The target is a GyrI-like domain-containing protein from a Chloroflexota bacterium.

Target sequence: MPEVVQLSNRRTAVMHAEASTDELPSTFERLFPAVFAALTEQGVSEMGHVTAVYHTMDANQMSLSAGIEIGDDVEPAEPLQLLELPACEAIKAEHYGPYDQLYQTHELVMGHLQEIGRTPAGGPIERYITDPEAEPDPSKWLTEIYLPLE

Starting minibinder: ETVKDKIIKILEKLKEKNKDKLNDEIEKRYMVLLMALYFSPDVQSEKFVDYLKKIVDAGDASGFDEEEYNSLSPSQQSFVRNVLFIKGLYIQ

Predicted starting complex, target first:
């Protein structure tokens, strides 16, 4: 059930991309390992969740950031960039299942947004809580979806 | 009534008129349209509302005007293509 929650300020080491809907799986397959490798190369050992942020949609193309959450003491360097998300209220929903079903949970979030009549402060955020390498059953994967509110 | 509210109502009408066609692909298209409404700045215009109404209210392809389509922004064209797909009408 979607609900409004309070999010603290969060920092994510990211790489940016533009991709169509069809290109999303291959884009994430390229970017998430590259971000992990870059953080490892930069000596970062404590990493948070893998995260995607969708900034805009235009002509079936999205502007997005793919990355890994980092602590306050980490300053990512090229090729990484810092994406800092301010503390805010957000609609939160939990998605249990494979990633190709995430659209169903996004639909619930957007429905809740319409019910409460708030204005989004930015595009949706996906936090991938379950590590697919640690859980082979996709039906048990947890993804958190957040939509920041003004 | 805001432009956003008008488009939401058009999408609800589109959904009702095409409820017998619901599948995973159609559901994804509705989500894409709703996301575009909120996250594409060109979609929220009164002129676009009028054009969408013509397309959705028509029971066939008669609501589609190709010249008007070609004058739209890329974001608006993508929106229209998804609407046409849901209706079972293709421009290509």
């Amino acid at each position: 059930m979607p609900e409004v929650v309070q999010l603290s300020n969060r920092r994510t080491a990211v790489m940016h991309a533009e991709a169509s809907t069809d290109e999303l799986p291959s884009t994430f397959e390229r970017l998430f390992p590259a971000v992990f490798a870059a953080l490892t190369e930069q000596g970062v050992s404590e990493m948070g969740h893998v995260t995607a942020v969708y900034h805009t949609m235009d002509a079936n193309q999205m502007s997005l950031s793919a990355g890994i959450e980092i602590g306050d003491d980490v300053e990512p360097a090229e090729p990484l960039q810092l994406l800092e998300l301010p503390a805010c209220e957000a609609i939160k929903a939990e998605h249990y299942g494979p990633y190709d079903q995430l659209y169903q949970t996004h639909e619930l979030v957007m429905g809740h947004l319409q019910e409460i009549g708030r204005t989004p402060a930015g595009g949706p955020i996906e936090r991938y809580i379950t590590d697919p390498e640690a859980e082979p059953d996709p039906s048990k994967w947890l993804t958190e979806i957040y939509l920041p509110l003004e | 009534e805001t432009v956003k509210d008008k488009i939401i109502k058009i999408l609800e009408k589109l959904k009702e008129k095409n409820k017998d066609k619901l599948n995973d692909e159609i559901e994804k298209r509705y989500m894409v349209l709703l996301m575009a409404l909120y996250f594409s700045p060109d979609v929220q215009s009164e002129k676009f509302v009028d054009y969408l109404k013509k397309i959705v209210d028509a029971g066939d392809a008669s609501g589609f005007d190709e010249e008007e389509y070609n004058s739209l922004s890329p974001s608006q064209q993508s929106f229209v293509r998804n609407v046409l797909f849901i209706k079972g009408l293709y421009i290509q």

All structures and binding changes described here are computational predictions, not experimental observations.

The first mutant, Asp24Leu, replaces an aspartate in binder helix 2 that only grazes the target's Tyr103. Its predicted effect is to reduce binding sharply. No reliable bound arrangement emerges, and so faint an original contact does not explain the loss. The starting sequence remains our working design.

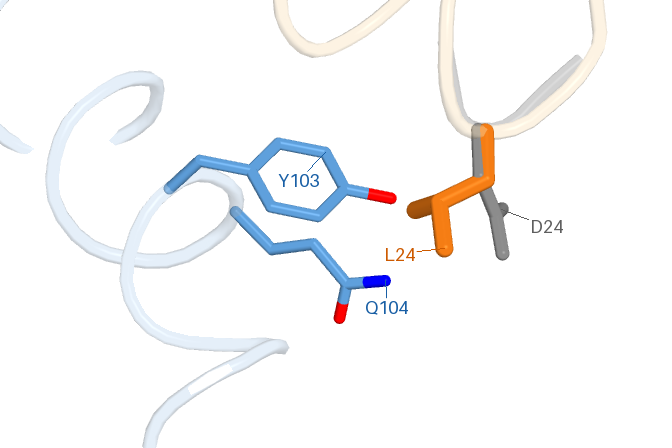
Asp24Leu is overlaid on the earlier pose near Tyr103 and Gln104, with the old side chain gray, the new one orange and target residues blue. Here and below, any dashes link polar atoms that lie close in one sampled model; the description keeps to bonds found in a majority of the models.

Leu34Tyr changes a helix 2 leucine that rests against the target's Met110 and Gln114. Predicted binding under this substitution is impaired. The mutant cannot be placed with confidence, but a larger, more polar ring may fit poorly beside the methionine. Leucine stays.

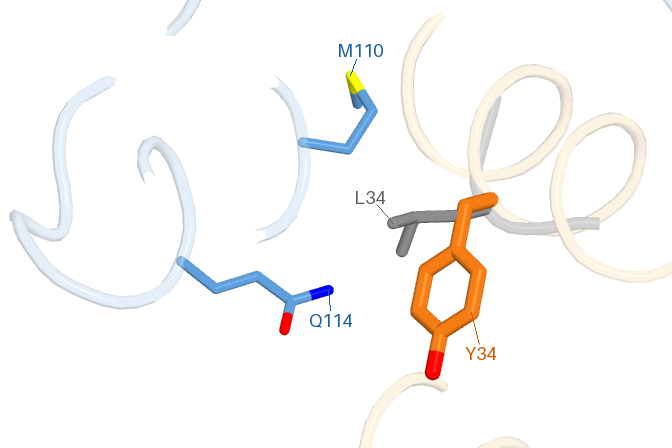
Leu34Tyr is shown with target Met110 and Gln114.

Tyr38Phe removes the hydroxyl from a helix 2 tyrosine lying against target Met110, Leu113 and Pro120. With it applied, binding is expected to be greatly reduced. The binder's placement becomes uncertain. The hydroxyl seems to matter, although the tyrosine's packing contacts do not reveal why, and we keep Tyr38.

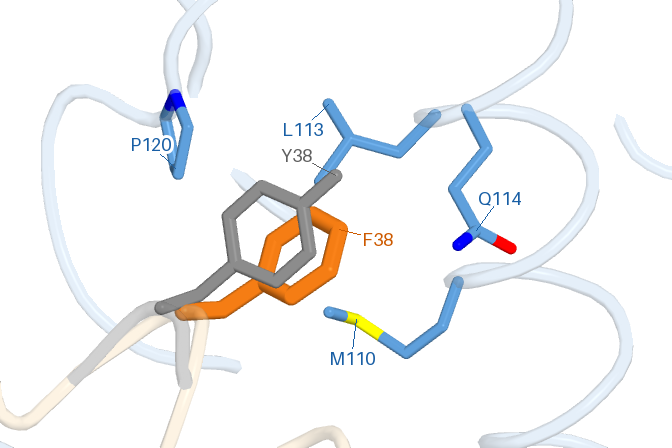
Tyr38Phe is overlaid on the earlier pose beside target Met110, Leu113, Gln114 and Pro120.

The next mutant combines Ile8His in helix 1 with Glu27Trp in helix 2. The isoleucine brushes target Gln114, while the glutamate sits near the like-charged target Glu107. The modelled interface binds about as well as before. His8 meets target Met110 and Gln114, and Trp27 lies against target Tyr103, Gln104 and Glu107, hydrogen-bonding to that glutamate. Losses elsewhere, including the hydrogen bond from binder Ser75 to target Asp58, may offset these gains. Neither substitution is kept.

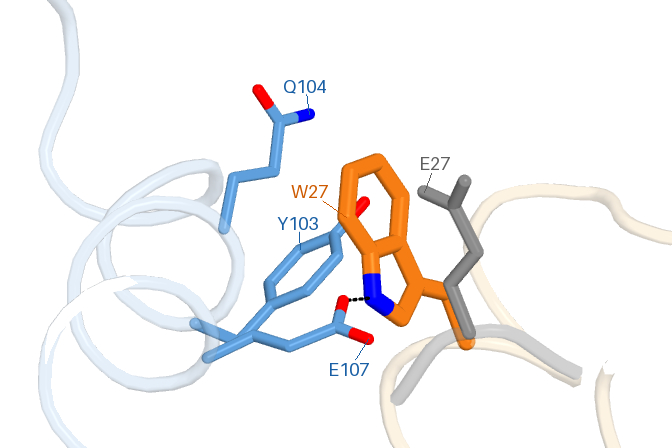
Glu27Trp is shown with target Tyr103, Gln104 and Glu107.

Ser78Ala alters a helix 5 serine that touches target Ala59. The resulting complex is predicted to hold together far more tightly than that of the working design. Ala78 contacts both Ala59 and Asn60 in this target loop. Binder Ala36 also settles against Ala59, and binder Asn82 hydrogen-bonds to its backbone. Removing a hydroxyl that is costly to bury probably lets the surfaces sit closer. This mutant becomes the working design.

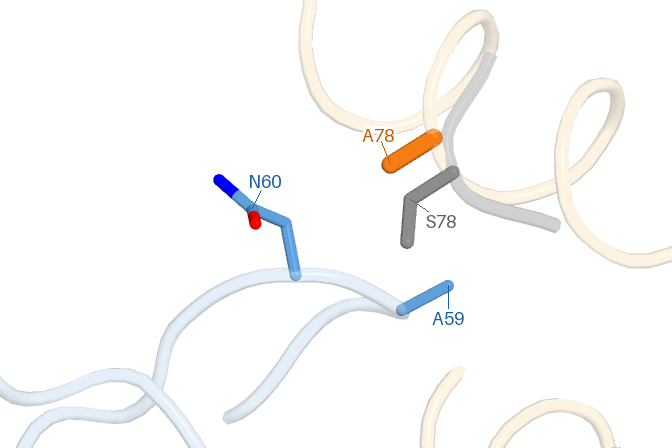
Ser78Ala is shown with target Ala59 and Asn60.

Met35Gly removes a helix 2 side chain nestled among target Met57, Met110 and Pro124. In this binder, it is a major setback for computed binding. No dependable complex is found. Glycine likely leaves a hydrophobic gap and may also loosen the helix, so methionine stays.

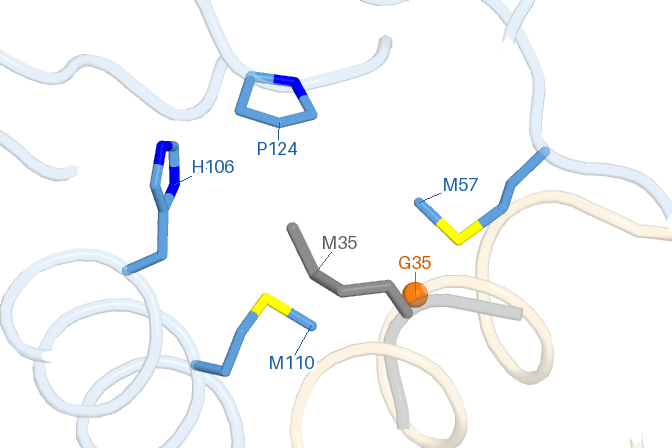
Met35Gly is shown with target Met57, His106, Met110 and Pro124.

Leu34Ala comes paired with Ser40Asp. The leucine contacts target Met110 and Gln114, and the serine, in a binder loop, contacts target Asp58. The pair's predicted effect is a steep drop in binding. The binder shifts, bringing Ala34 against target Met57 and Asp40 just within reach of target Glu107. Binder Phe39 loses its backbone hydrogen bond to Met57. Lost hydrophobic bulk or repulsion from Asp58 could be responsible, but we cannot separate them. Both substitutions are dropped.

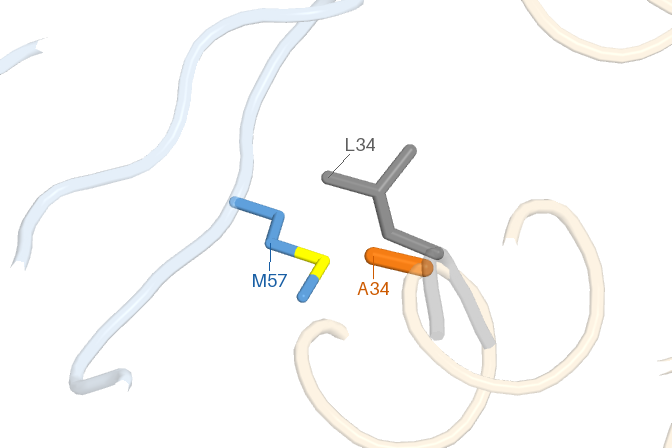
Leu34Ala is shown near target Met57, with the old binder overlaid on the new pose.

Glu27Arg and Val32Leu both lie in helix 2, where the glutamate neighbours target Glu107 and the valine rests on target Ala59. Predicted binding under this pair is improved. Arg27 forms a salt bridge with Glu107, while Leu32 only skims target Thr21 and Ala59. Turning repulsion into attraction is a plausible reason, though neither substitution is tested alone. Both join Ser78Ala in the working design.

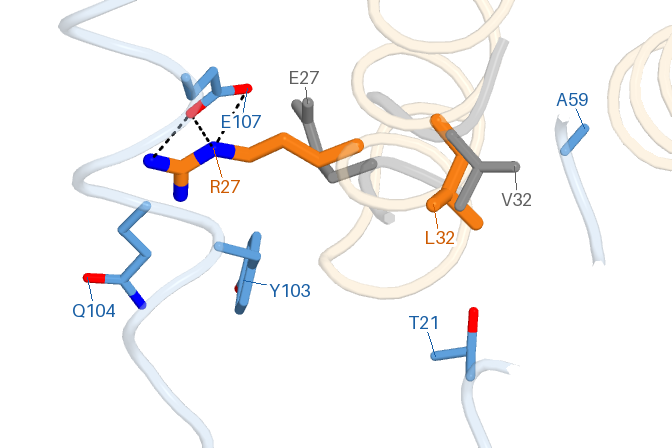
Glu27Arg and Val32Leu are shown with target Thr21, Ala59, Tyr103, Gln104 and Glu107.

Phe39Tyr adds a hydroxyl to a helix 2 ring surrounded by target Met57, Met110, Pro120, Gly123, Pro124 and Leu147. With it applied, binding is expected to fall markedly. Tyr39 hydrogen-bonds to the backbone of target Gly122, but gives up Met110, Leu147 and the backbone bond to Met57. This largely nonpolar pocket apparently accommodates the hydroxyl only at the expense of packing. Phenylalanine stays.

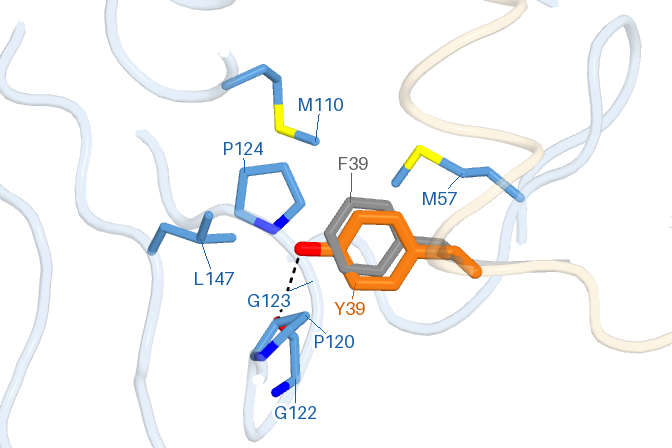
Phe39Tyr is shown with target Met57, Met110, Pro120, Gly122, Gly123, Pro124 and Leu147.

Ser75Arg replaces the helix 5 serine that hydrogen-bonds to target Asp58. For this mutant, the modelled interface binds worse. Arg75 still touches Asp58 but makes no hydrogen bond, and binder Phe39 parts from target Met57. An opposite charge probably cannot compensate for losing the short serine's fit, so we keep Ser75.

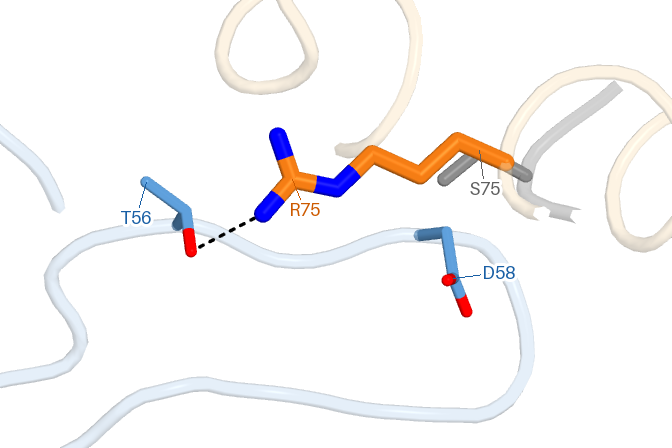
Ser75Arg is shown with target Thr56 and Asp58.

Tyr38Val puts a small, branched side chain in place of the binder ring covering target Met110, Leu113 and Pro120. The complex is predicted to be much less tight than the working design's. Val38 no longer reaches Leu113, and binder Phe39 and Ser40 lose their backbone bonds to target Met57. Since phenylalanine also fares badly here, the site may need both the reach and the hydroxyl of tyrosine, which is retained.

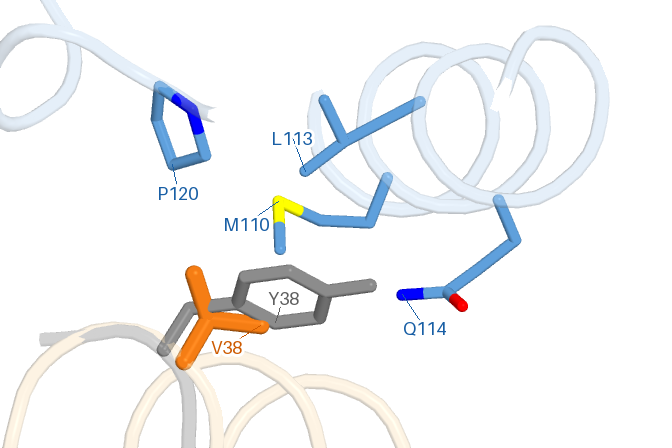
Tyr38Val is shown with target Met110, Leu113, Gln114 and Pro120.

Met31Asn and Phe39Asn arrive together in helix 2. The methionine lies along target Tyr103, His106 and Glu107, and the phenylalanine fills the pocket beside target Met57. Together they are a severe setback for predicted binding. Asn31 keeps His106 and Glu107, whereas Asn39 scarcely reaches target Met57, Gly122 and Gly123. Emptying the pocket is a likely cause, although this mutant does not isolate it. Neither is adopted.

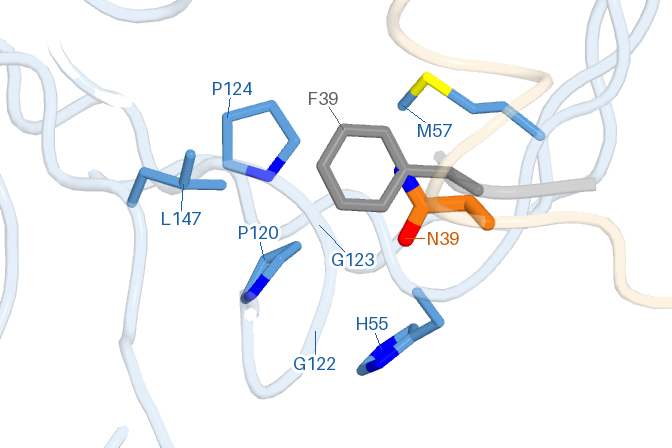
Phe39Asn is shown with target residues including Met57, Gly122, Gly123 and Leu147.

Asn82Val changes the helix 5 asparagine that hydrogen-bonds to the backbone of target Ala59. It does essentially nothing to computed binding. Valine's side chain cannot make that bond and only brushes Ala59, suggesting that the bond adds little, perhaps because water is an equally good partner. The working design keeps asparagine.

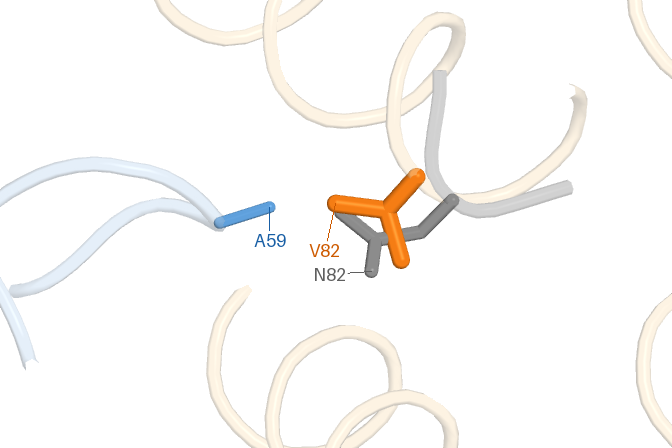
Asn82Val is shown with target Ala59.

Leu34Lys with Ser75Met replaces the binder's leucine against target Met110 and Gln114 and its serine bonded to target Asp58. Predicted binding under this pair is badly impaired. With no trustworthy placement, we can only suspect the charge beside Met110, the missing serine hydroxyl, or both. The pair is discarded.

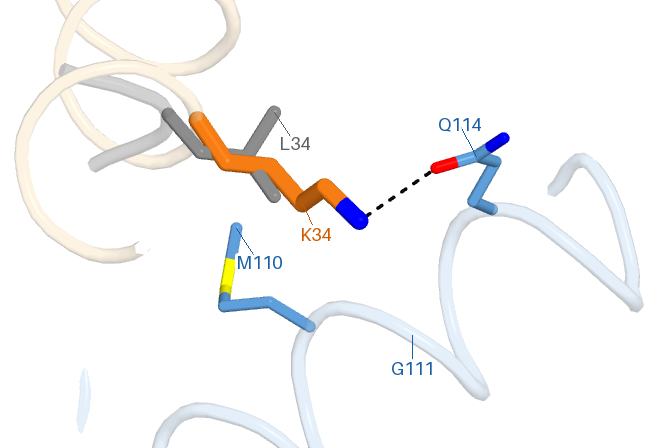
Leu34Lys is shown with target Met110, Gly111 and Gln114.

Met31Thr shortens the helix 2 side chain touching target Tyr103, His106 and Glu107. With it applied, binding is expected to be enhanced. Thr31 keeps His106 and Glu107 but releases Tyr103, and binder Leu32 now rests against target Ala59. A compact residue may let the helix seat better. Asparagine is also compact, but any benefit from it could have been masked by Phe39Asn. Met31Thr is kept.

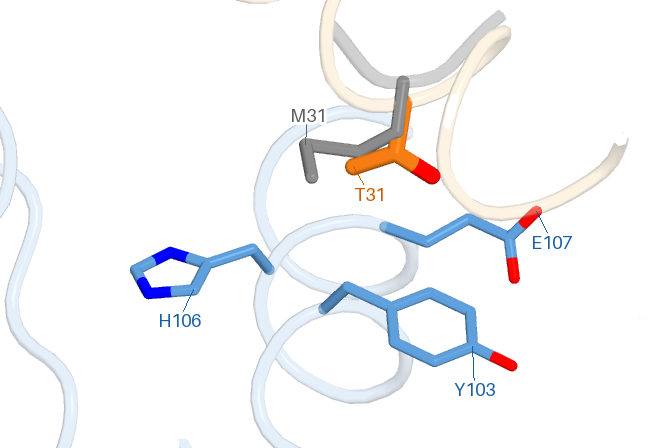
Met31Thr is shown with target Tyr103, His106 and Glu107.

The best design overall carries Glu27Arg, Met31Thr, Val32Leu and Ser78Ala. Its interface is modelled with confidence, and it is predicted to bind far better than the starting design.

Final sequence: ETVKDKIIKILEKLKEKNKDKLNDEIRKRYTLLLMALYFSPDVQSEKFVDYLKKIVDAGDASGFDEEEYNSLSPSQQAFVRNVLFIKGLYIQ

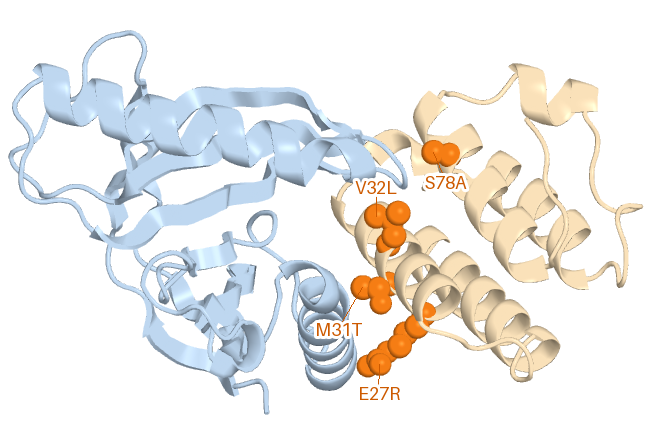
The final complex shows the target in pale blue and the binder in pale orange, with side chains that differ from the start as orange spheres.

Against this target, the predictions favor a hydrophobic face on binder helix 2, gathered around target Met110: leucine at 34, methionine at 35, tyrosine with its hydroxyl at 38, and phenylalanine at 39, whose backbone bonds to target Met57. Around that core, they favor a compact threonine at binder position 31, alanine at 78 against target Ala59, and serine at 75 to hydrogen-bond with target Asp58. Binder Arg27 opposite target Glu107 is favored too, at least in company with Leu32, while the side-chain hydrogen bond from binder Asn82 appears dispensable.

The predictions argue against shrinking the core side chains, adding polarity at binder positions 34 or 39, lengthening the side chain at 75, or replacing Asp24 with leucine. They also suggest that a new contact is worth little if it disturbs the packing and backbone bonding already in place.